A glycine lies exposed on a helix of the tRNA(adenine(34)) deaminase from Haloquadratum walsbyi, leaving a shallow dip among its mostly hydrophobic neighbours. A 71-residue minibinder covers this site with its second and third helices. Every structure and outcome here is computed, so each binding verdict is a prediction and none is a measurement.

Target: MIDSKFDTFDHEMHMQEALKLARESAARGDEPFGSVLVRDDTVVMRESNHEITESDIRRHPELHLAYRACQAYDSDERAEMVMYTTTEPCPMCAGGMVTAGFDSTVYSVGSDEIAEFTGNEPSVRSANILDGITEITGPLLNDEGRQVHEEYNW

Starting binder: DDEDDDDDNDDRFEDLLEAIEIAAERMRENGDDDLTFELFDIAIQINESNFSEEQRLQLFRAIKQFRRARQ

The two are predicted to dock like this:
């Protein structure tokens, strides 16, 4: 599923934490998206979506984590990180993630799948944007990720 | 007066390409930290604009080439 150098990581545990963050966003009144950054099998940063409740498009969790990681870690450190995110990053978030340079990103629900719930499919997939920078892999815990969107009732 | 949405869109596209190039030049001179945030703002502007798929790919490709040129 993911690069073999991360085989010792507990991928499902990290995605379950991202899914918990997505549910927290939904409970707050935001859209249900959550993300974590992992280094050495340890979550070093986490974000839930705050776009609606803070009126700030920069508060998409993937974009905000990329921004925070650039402030907190140098490029060599970020290249050792894996992002676990509940939904495949949108083009905006993927564009910001180019700068962050994480090694890998694992998603639960793909952009093609999210269109079933939202009616919106992005014009460009994140893998096309991040090619050569960050490896995009998914789905992981797809049934649980889809359940979050079903419960949100778009 | 007949407005052409393509003219507005083309002007914004060229402005963003120029902004990427300016950020790349300033990053070479000043280092990574200050200019990383400008590239995040550019990614947001790409999202907020009604660019075609090809225009979006060109803008993101410019950002990728800028990052690689830092080596």
């Amino acid at each position: 599923m993911i690069d073999s150098k991360f085989d010792t990581f507990d991928h499902e545990m990290h995605m379950q934490e991202a899914l918990k963050l997505a549910r927290e966003s939904a409970a707050r009144g935001d859209e249900p998206f959550g993300s974590v950054l992992v280094r050495d099998d340890t979550v070093v940063m986490r974000e839930s979506n705050h776009e609606i409740t803070e009126s700030d498009i920069r508060r998409h969790p993937e974009l905000h984590l990329a921004y925070r990681a650039c402030q907190a870690y140098d490029s060599d450190e970020r290249a050792e990180m894996v992002m676990y995110t509940t939904t495949e990053p949108c083009p905006m978030c993927a564009g910001g993630m180019v700068t962050a340079g994480f090694d890998s990103t694992v998603y639960s629900v793909g952009s093609d799948e999210i269109a079933e719930f939202t009616g919106n499919e992005p014009s460009v997939r994140s893998a096309n944007i991040l090619d050569g920078i960050t490896e995009i892999t998914g789905p992981l815990l797809n049934d649980e990720g889809r359940q979050v969107h079903e419960e949100y009732n778009w | 007066d007949d407005e052409d949405d393509d003219d507005d869109n083309d002007d914004r596209f060229e402005d963003l390409l120029e902004a990427i190039e300016i950020a790349a030049e300033r990053m070479r001179e000043n280092g990574d930290d200050d200019l990383t945030f400008e590239l995040f703002d550019i990614a947001i502007q790409i999202n907020e604009s009604n660019f075609s798929e090809e225009q979006r790919l060109q803008l993101f490709r410019a950002i990728k080439q800028f990052r690689r040129a830092r080596q």

All replacements are in the binder. Each mutant is built on the running best and compared with it, beginning with the starting design.

Q: What does Ala43Arg+Ile44Ala+Glu53Arg do? In helix 2, Ala43 rests on that glycine, target Gly95, and Ile44 on target Arg58, Leu63 and Met92. In helix 3, Glu53 grazes target Ser123 and Val124.

A: The modelled interaction gets weaker, with no reliable placement of the binder. Burying a charge while trimming a hydrophobic neighbour may be costly.

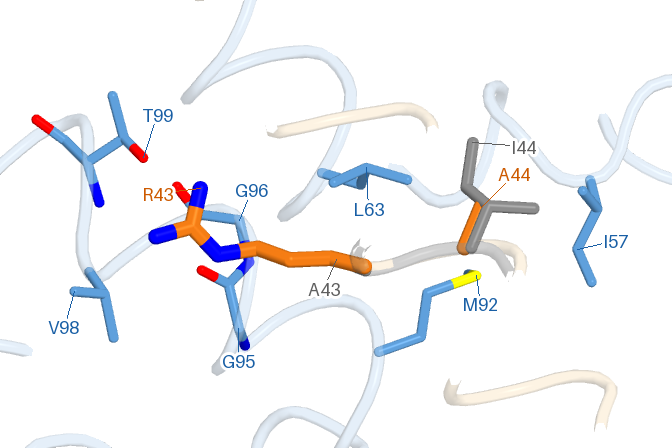
Ala43Arg+Ile44Ala overlaid on the earlier pose near target Met92 and Gly95, with old side chains gray, new ones orange and target residues blue. These views use one predicted model apiece and draw its polar contacts as dashes; the text follows the consensus of the predictions, so the two can differ.

Q: What about Phe37Leu+Lys64Arg? Phe37 lies against target Tyr67 and Gln71, while Lys64 touches target Ile133 and hydrogen-bonds to the Asp131 backbone.

A: Predicted affinity is essentially unchanged, and the running best stays. Leu37 keeps Tyr67 but loses Gln71, and Arg64 bonds to the target's Asn128 backbone instead. Each probably preserves enough of the old chemistry.

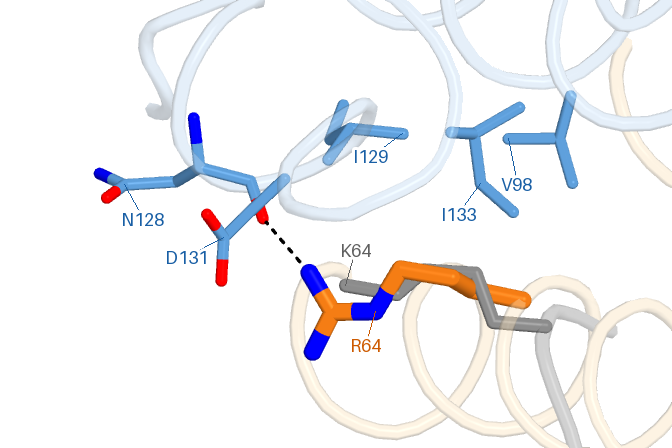
Lys64Arg beside target Asn128, Asp131 and Ile133.

Q: Can helix 3 rearrange its bulk with Leu57Phe+Phe60Leu? Leu57 meets target Val124, and Phe60 covers target Pro91, Gly95 and Ile129.

A: This is expected to reduce affinity, and the pose becomes uncertain. Leucine may cover the dip less well than a flat ring, or Phe57 may fit poorly.

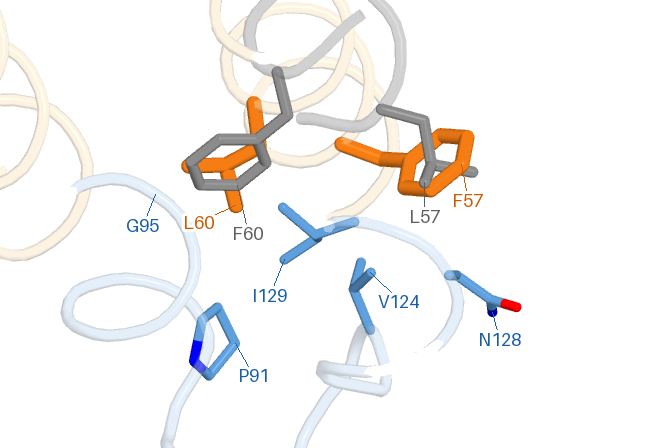
Leu57Phe+Phe60Leu near target Pro91, Gly95 and Val124.

Q: How does Phe40Met+Phe60Ile+Lys64Tyr fare? Phe40 nestles among target Leu63, Ala66, Tyr67, Cys70, Gly96 and Thr99. Phe60 lies over target Gly95, and Lys64 bonds to the target backbone.

A: The modelled interaction gets weaker, leaving no trustworthy contacts. Positions 40 and 60 stay hydrophobic, so shape may matter, though losing the lysine could also contribute.

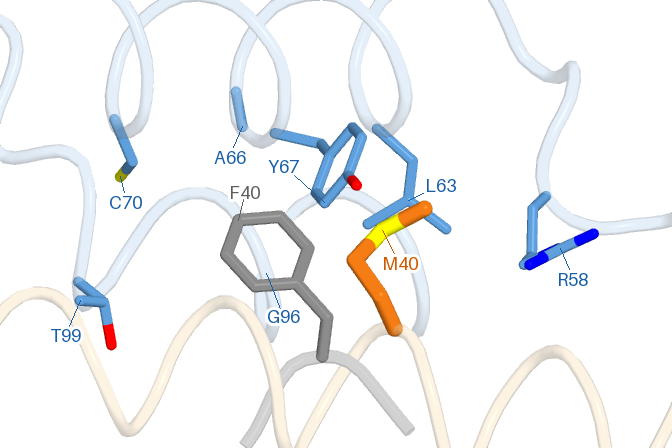
Phe40Met among target Leu63, Tyr67 and Cys70.

Q: And Ile44Met+Glu48Asp+Phe60Arg? Ile44 touches target Arg58, Leu63 and Met92, Glu48 brushes target Ile57, and Phe60 covers target Pro91 and Gly95.

A: Reduced affinity is expected, and the binder finds no dependable position. One plausible cause is arginine's charge on a nonpolar patch.

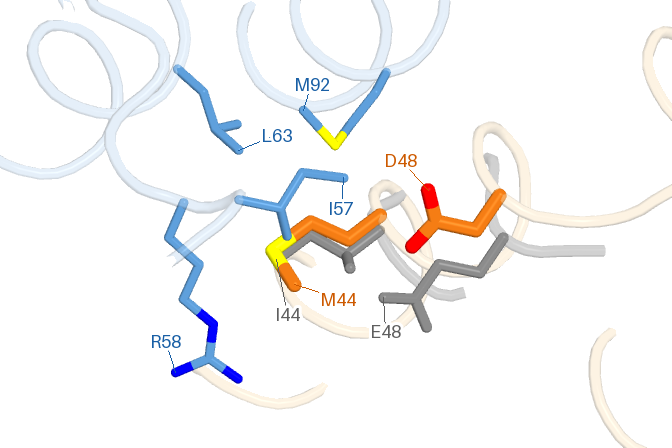
Ile44Met+Glu48Asp overlaid on the earlier pose near target Ile57, Arg58 and Met92.

Q: What follows from Phe40Asn+Phe60Ile, which replaces the rings beside target Tyr67 and Gly95?

A: The modelled interaction weakens, and the complex is poorly defined. Small, polar asparagine would probably underfill the hydrophobic pocket, and isoleucine lacks a ring's broad face.

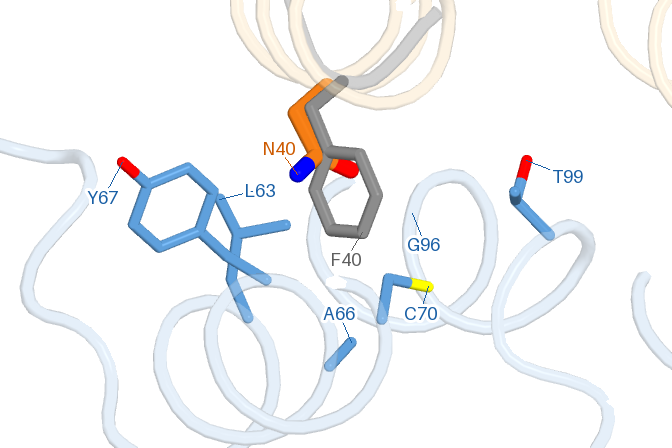
Phe40Asn near target Leu63, Tyr67 and Cys70.

Q: What happens with Phe60Asn+Lys64Arg, at the residues touching target Gly95 and Asp131 respectively?

A: The pair is expected to reduce affinity, with no credible pose. Lys64Arg was tolerated earlier, so suspicion falls on exchanging Phe60 for a small polar group.

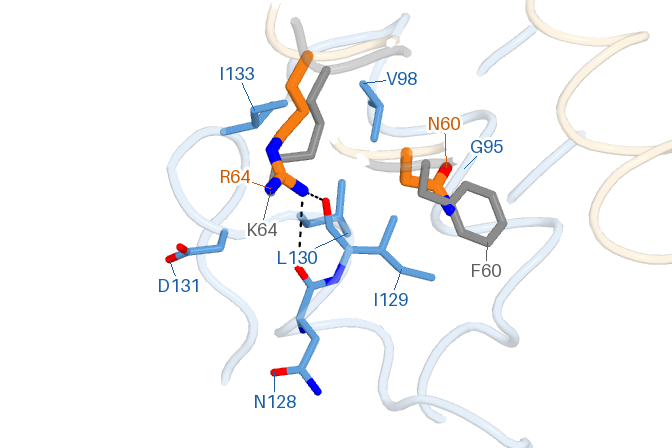
Phe60Asn+Lys64Arg near target Gly95, Ile129 and Asp131.

Q: How about Phe40Tyr+Asp41Ser? Phe40 occupies the pocket by target Leu63 and Tyr67, and Asp41 forms a salt bridge with target Arg58.

A: The modelled interaction gets weaker and the docking is unresolved. The added hydroxyl may crowd the pocket, the lost charge pair may matter, or both.

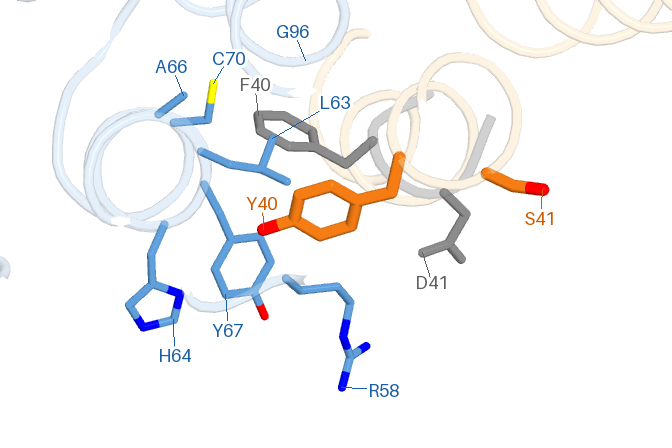
Phe40Tyr+Asp41Ser beside target Arg58, Leu63 and Tyr67.

Q: What does Ile44Tyr+Leu57Phe bring? Ile44 sits against target Arg58, Leu63 and Met92, and Leu57 against target Val124.

A: It is expected to reduce affinity, again without a convincing pose. Rigid rings may be too bulky at one or both positions.

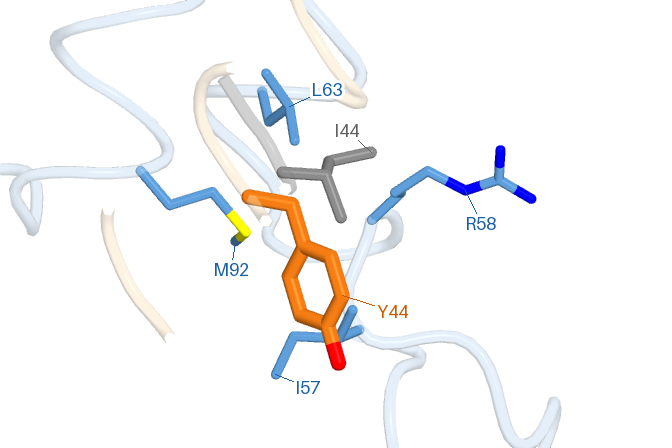
Ile44Tyr near target Arg58, Leu63 and Met92.

Q: Where does Asp5Thr+Ala43Leu lead? Asp5, in a loop, has no lasting target contact, while Ala43 faces target Gly95.

A: The modelled interaction gets much stronger, and this becomes the running best. Thr5 makes no lasting contact either, and Leu43 still meets Gly95. Leucine plausibly fills the space over the glycine better, though the two replacements are not tested separately.

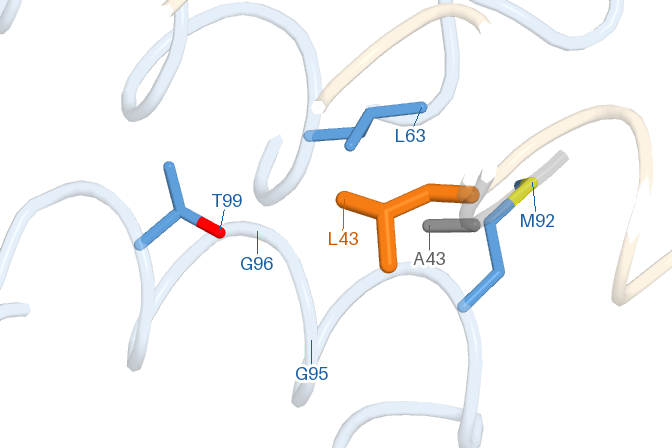
Ala43Leu facing target Met92, Gly95 and Gly96.

Q: What comes of Thr36Gln+Leu57Met? Thr36, in helix 2, touches target Cys70, and Leu57 touches target Val124.

A: This is expected to enhance affinity, and both replacements carry forward. Gln36 keeps Cys70 and hydrogen-bonds to target Arg78, while Met57 extends to target Asn128. The binder's Phe37 and Phe40 also gain contact with Cys70. Longer, flexible side chains seem to suit these edges.

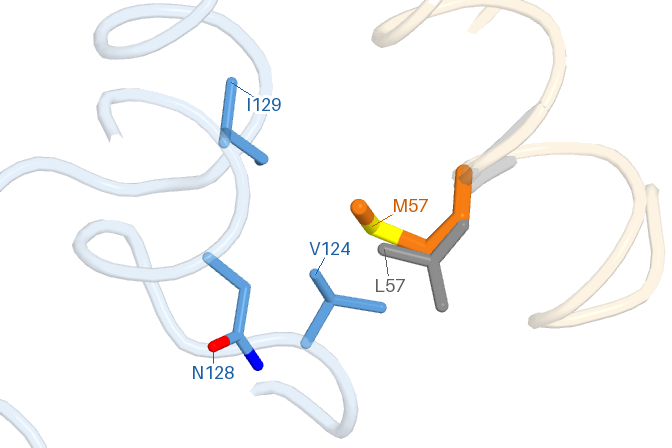
Leu57Met beside target Val124, Asn128 and Ile129.

Q: What about Leu43Phe+Glu53Lys+Arg68Met? Leu43 rests on target Gly95, Glu53 now on target Val124, and Arg68 on target Ile133.

A: The modelled interaction gets weaker, so the running best stands. Phe43 adds target Met92, Gly96 and Thr99, but the binder's Leu39 and Phe40 lose Thr99, and Lys53 and Met68 only skim the surface. The ring may be displacing its neighbours.

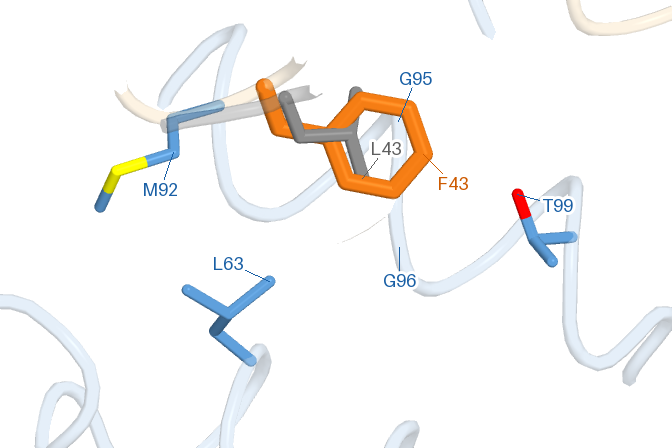
Leu43Phe over target Met92, Gly95 and Thr99.

Q: How does Gln36Asn+Phe40Pro behave? Gln36 bonds to target Arg78, and Phe40 sits in the pocket by target Tyr67.

A: A large drop in affinity is predicted, with no reliable pose. Proline likely disrupts helix 2 while vacating the pocket, and the shorter asparagine may miss Arg78.

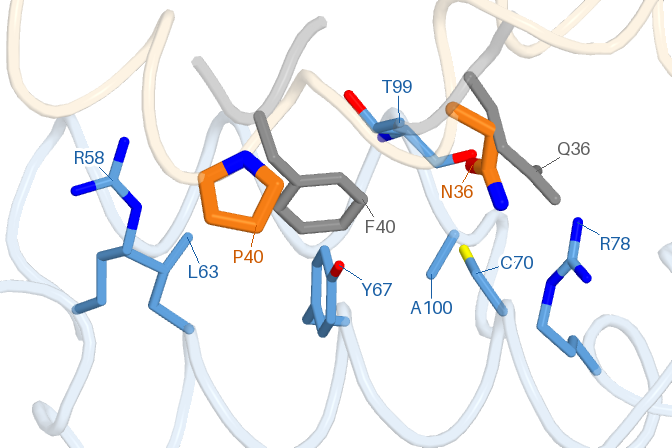
Gln36Asn+Phe40Pro overlaid on the earlier pose near target Tyr67, Cys70 and Arg78.

Q: And Phe37Tyr+Ile44Val+Asn47His? Phe37 touches target Tyr67, Cys70 and Gln71, Ile44 now touches target Ile57 and Arg58, and Asn47 meets target Met92.

A: The modelled interaction holds about steady, and nothing is adopted. Tyr37 loses Cys70, Val44 keeps the same partners, and His47 adds Ile57. Gains and losses may cancel.

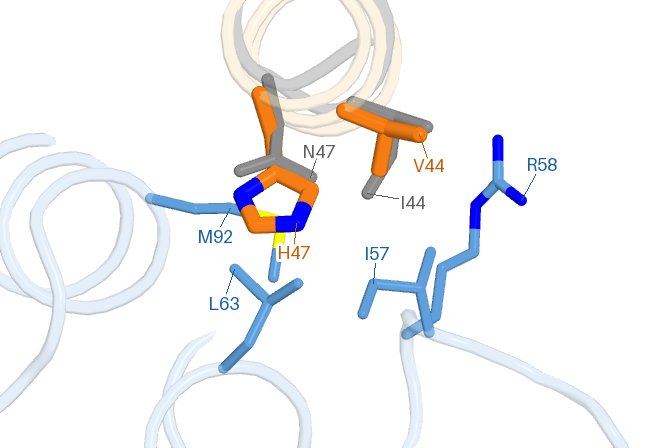
Ile44Val+Asn47His near target Ile57, Arg58 and Met92.

Q: What does Glu14Arg+Asn47His do? Glu14, in helix 1, has no persistent target contact, and Asn47 meets target Met92.

A: The modelled interaction gets stronger, giving a new running best. Arg14 also lacks a persistent contact, while His47 spans target Ile57 and Met92. That wider coverage may help, but it accompanied no gain in the previous mutant, so histidine cannot take sole credit.

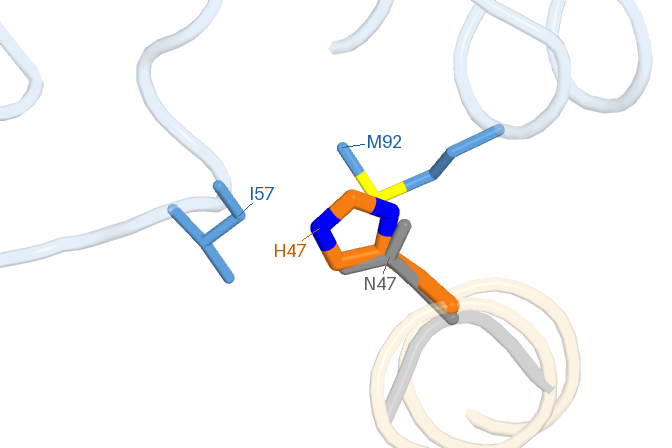
Asn47His beside target Ile57 and Met92.

Q: What follows from Ile44Val+Ile63Phe+Arg70Ala? Ile44 touches target Ile57 and Arg58. In helix 3, Ile63 grazes target Gly95, Val98 and Thr99, and Arg70 grazes target Ser75.

A: The combination is expected to enhance affinity and is kept. The replaced positions make much the same contacts, so these don't explain the gain. Nearby, the binder's Arg67 gains a hydrogen bond to Ser75 and contact with Val98, which may contribute.

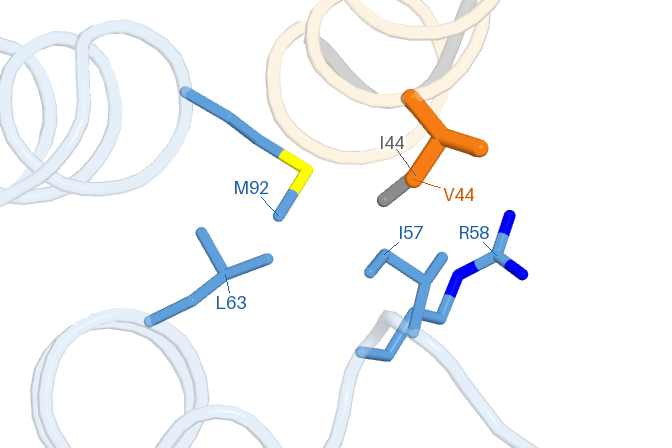
Ile44Val near target Ile57, Arg58 and Leu63.

That mutant is the best overall, with a confidently modelled interface and far stronger predicted binding than the start.

Final binder: DDEDTDDDNDDRFRDLLEAIEIAAERMRENGDDDLQFELFDILVQIHESNFSEEQRMQLFRAFKQFRRAAQ

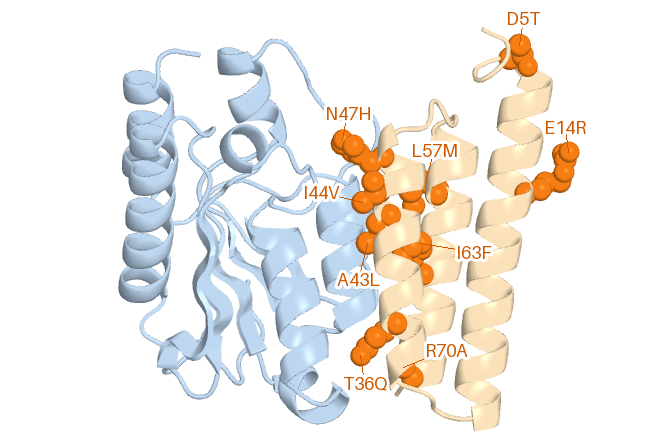
The final complex, with the target pale blue, the binder pale orange and side chains that differ from the start as orange spheres.

The predictions favor a hydrophobic centre with binder Phe40 in the pocket by target Leu63 and Tyr67, and Phe60 across target Pro91, Gly95 and Ile129. Every mutant replacing either ring fares worse, though always alongside other changes. Over target Gly95, binder position 43 appears to suit a medium-sized leucine, while position 44 accepts isoleucine or valine.

Around that centre, the predictions favor reach and polar pairing: binder Gln36 to target Arg78, Asp41 to target Arg58, His47 against target Ile57 and Met92, and flexible Met57 by target Val124. Lysine or arginine at binder position 64, along with Arg67, can hydrogen-bond to the target backbone. They argue against charged or small polar groups in the centre, rings at binder positions 43, 44 and 57, and proline within helix 2.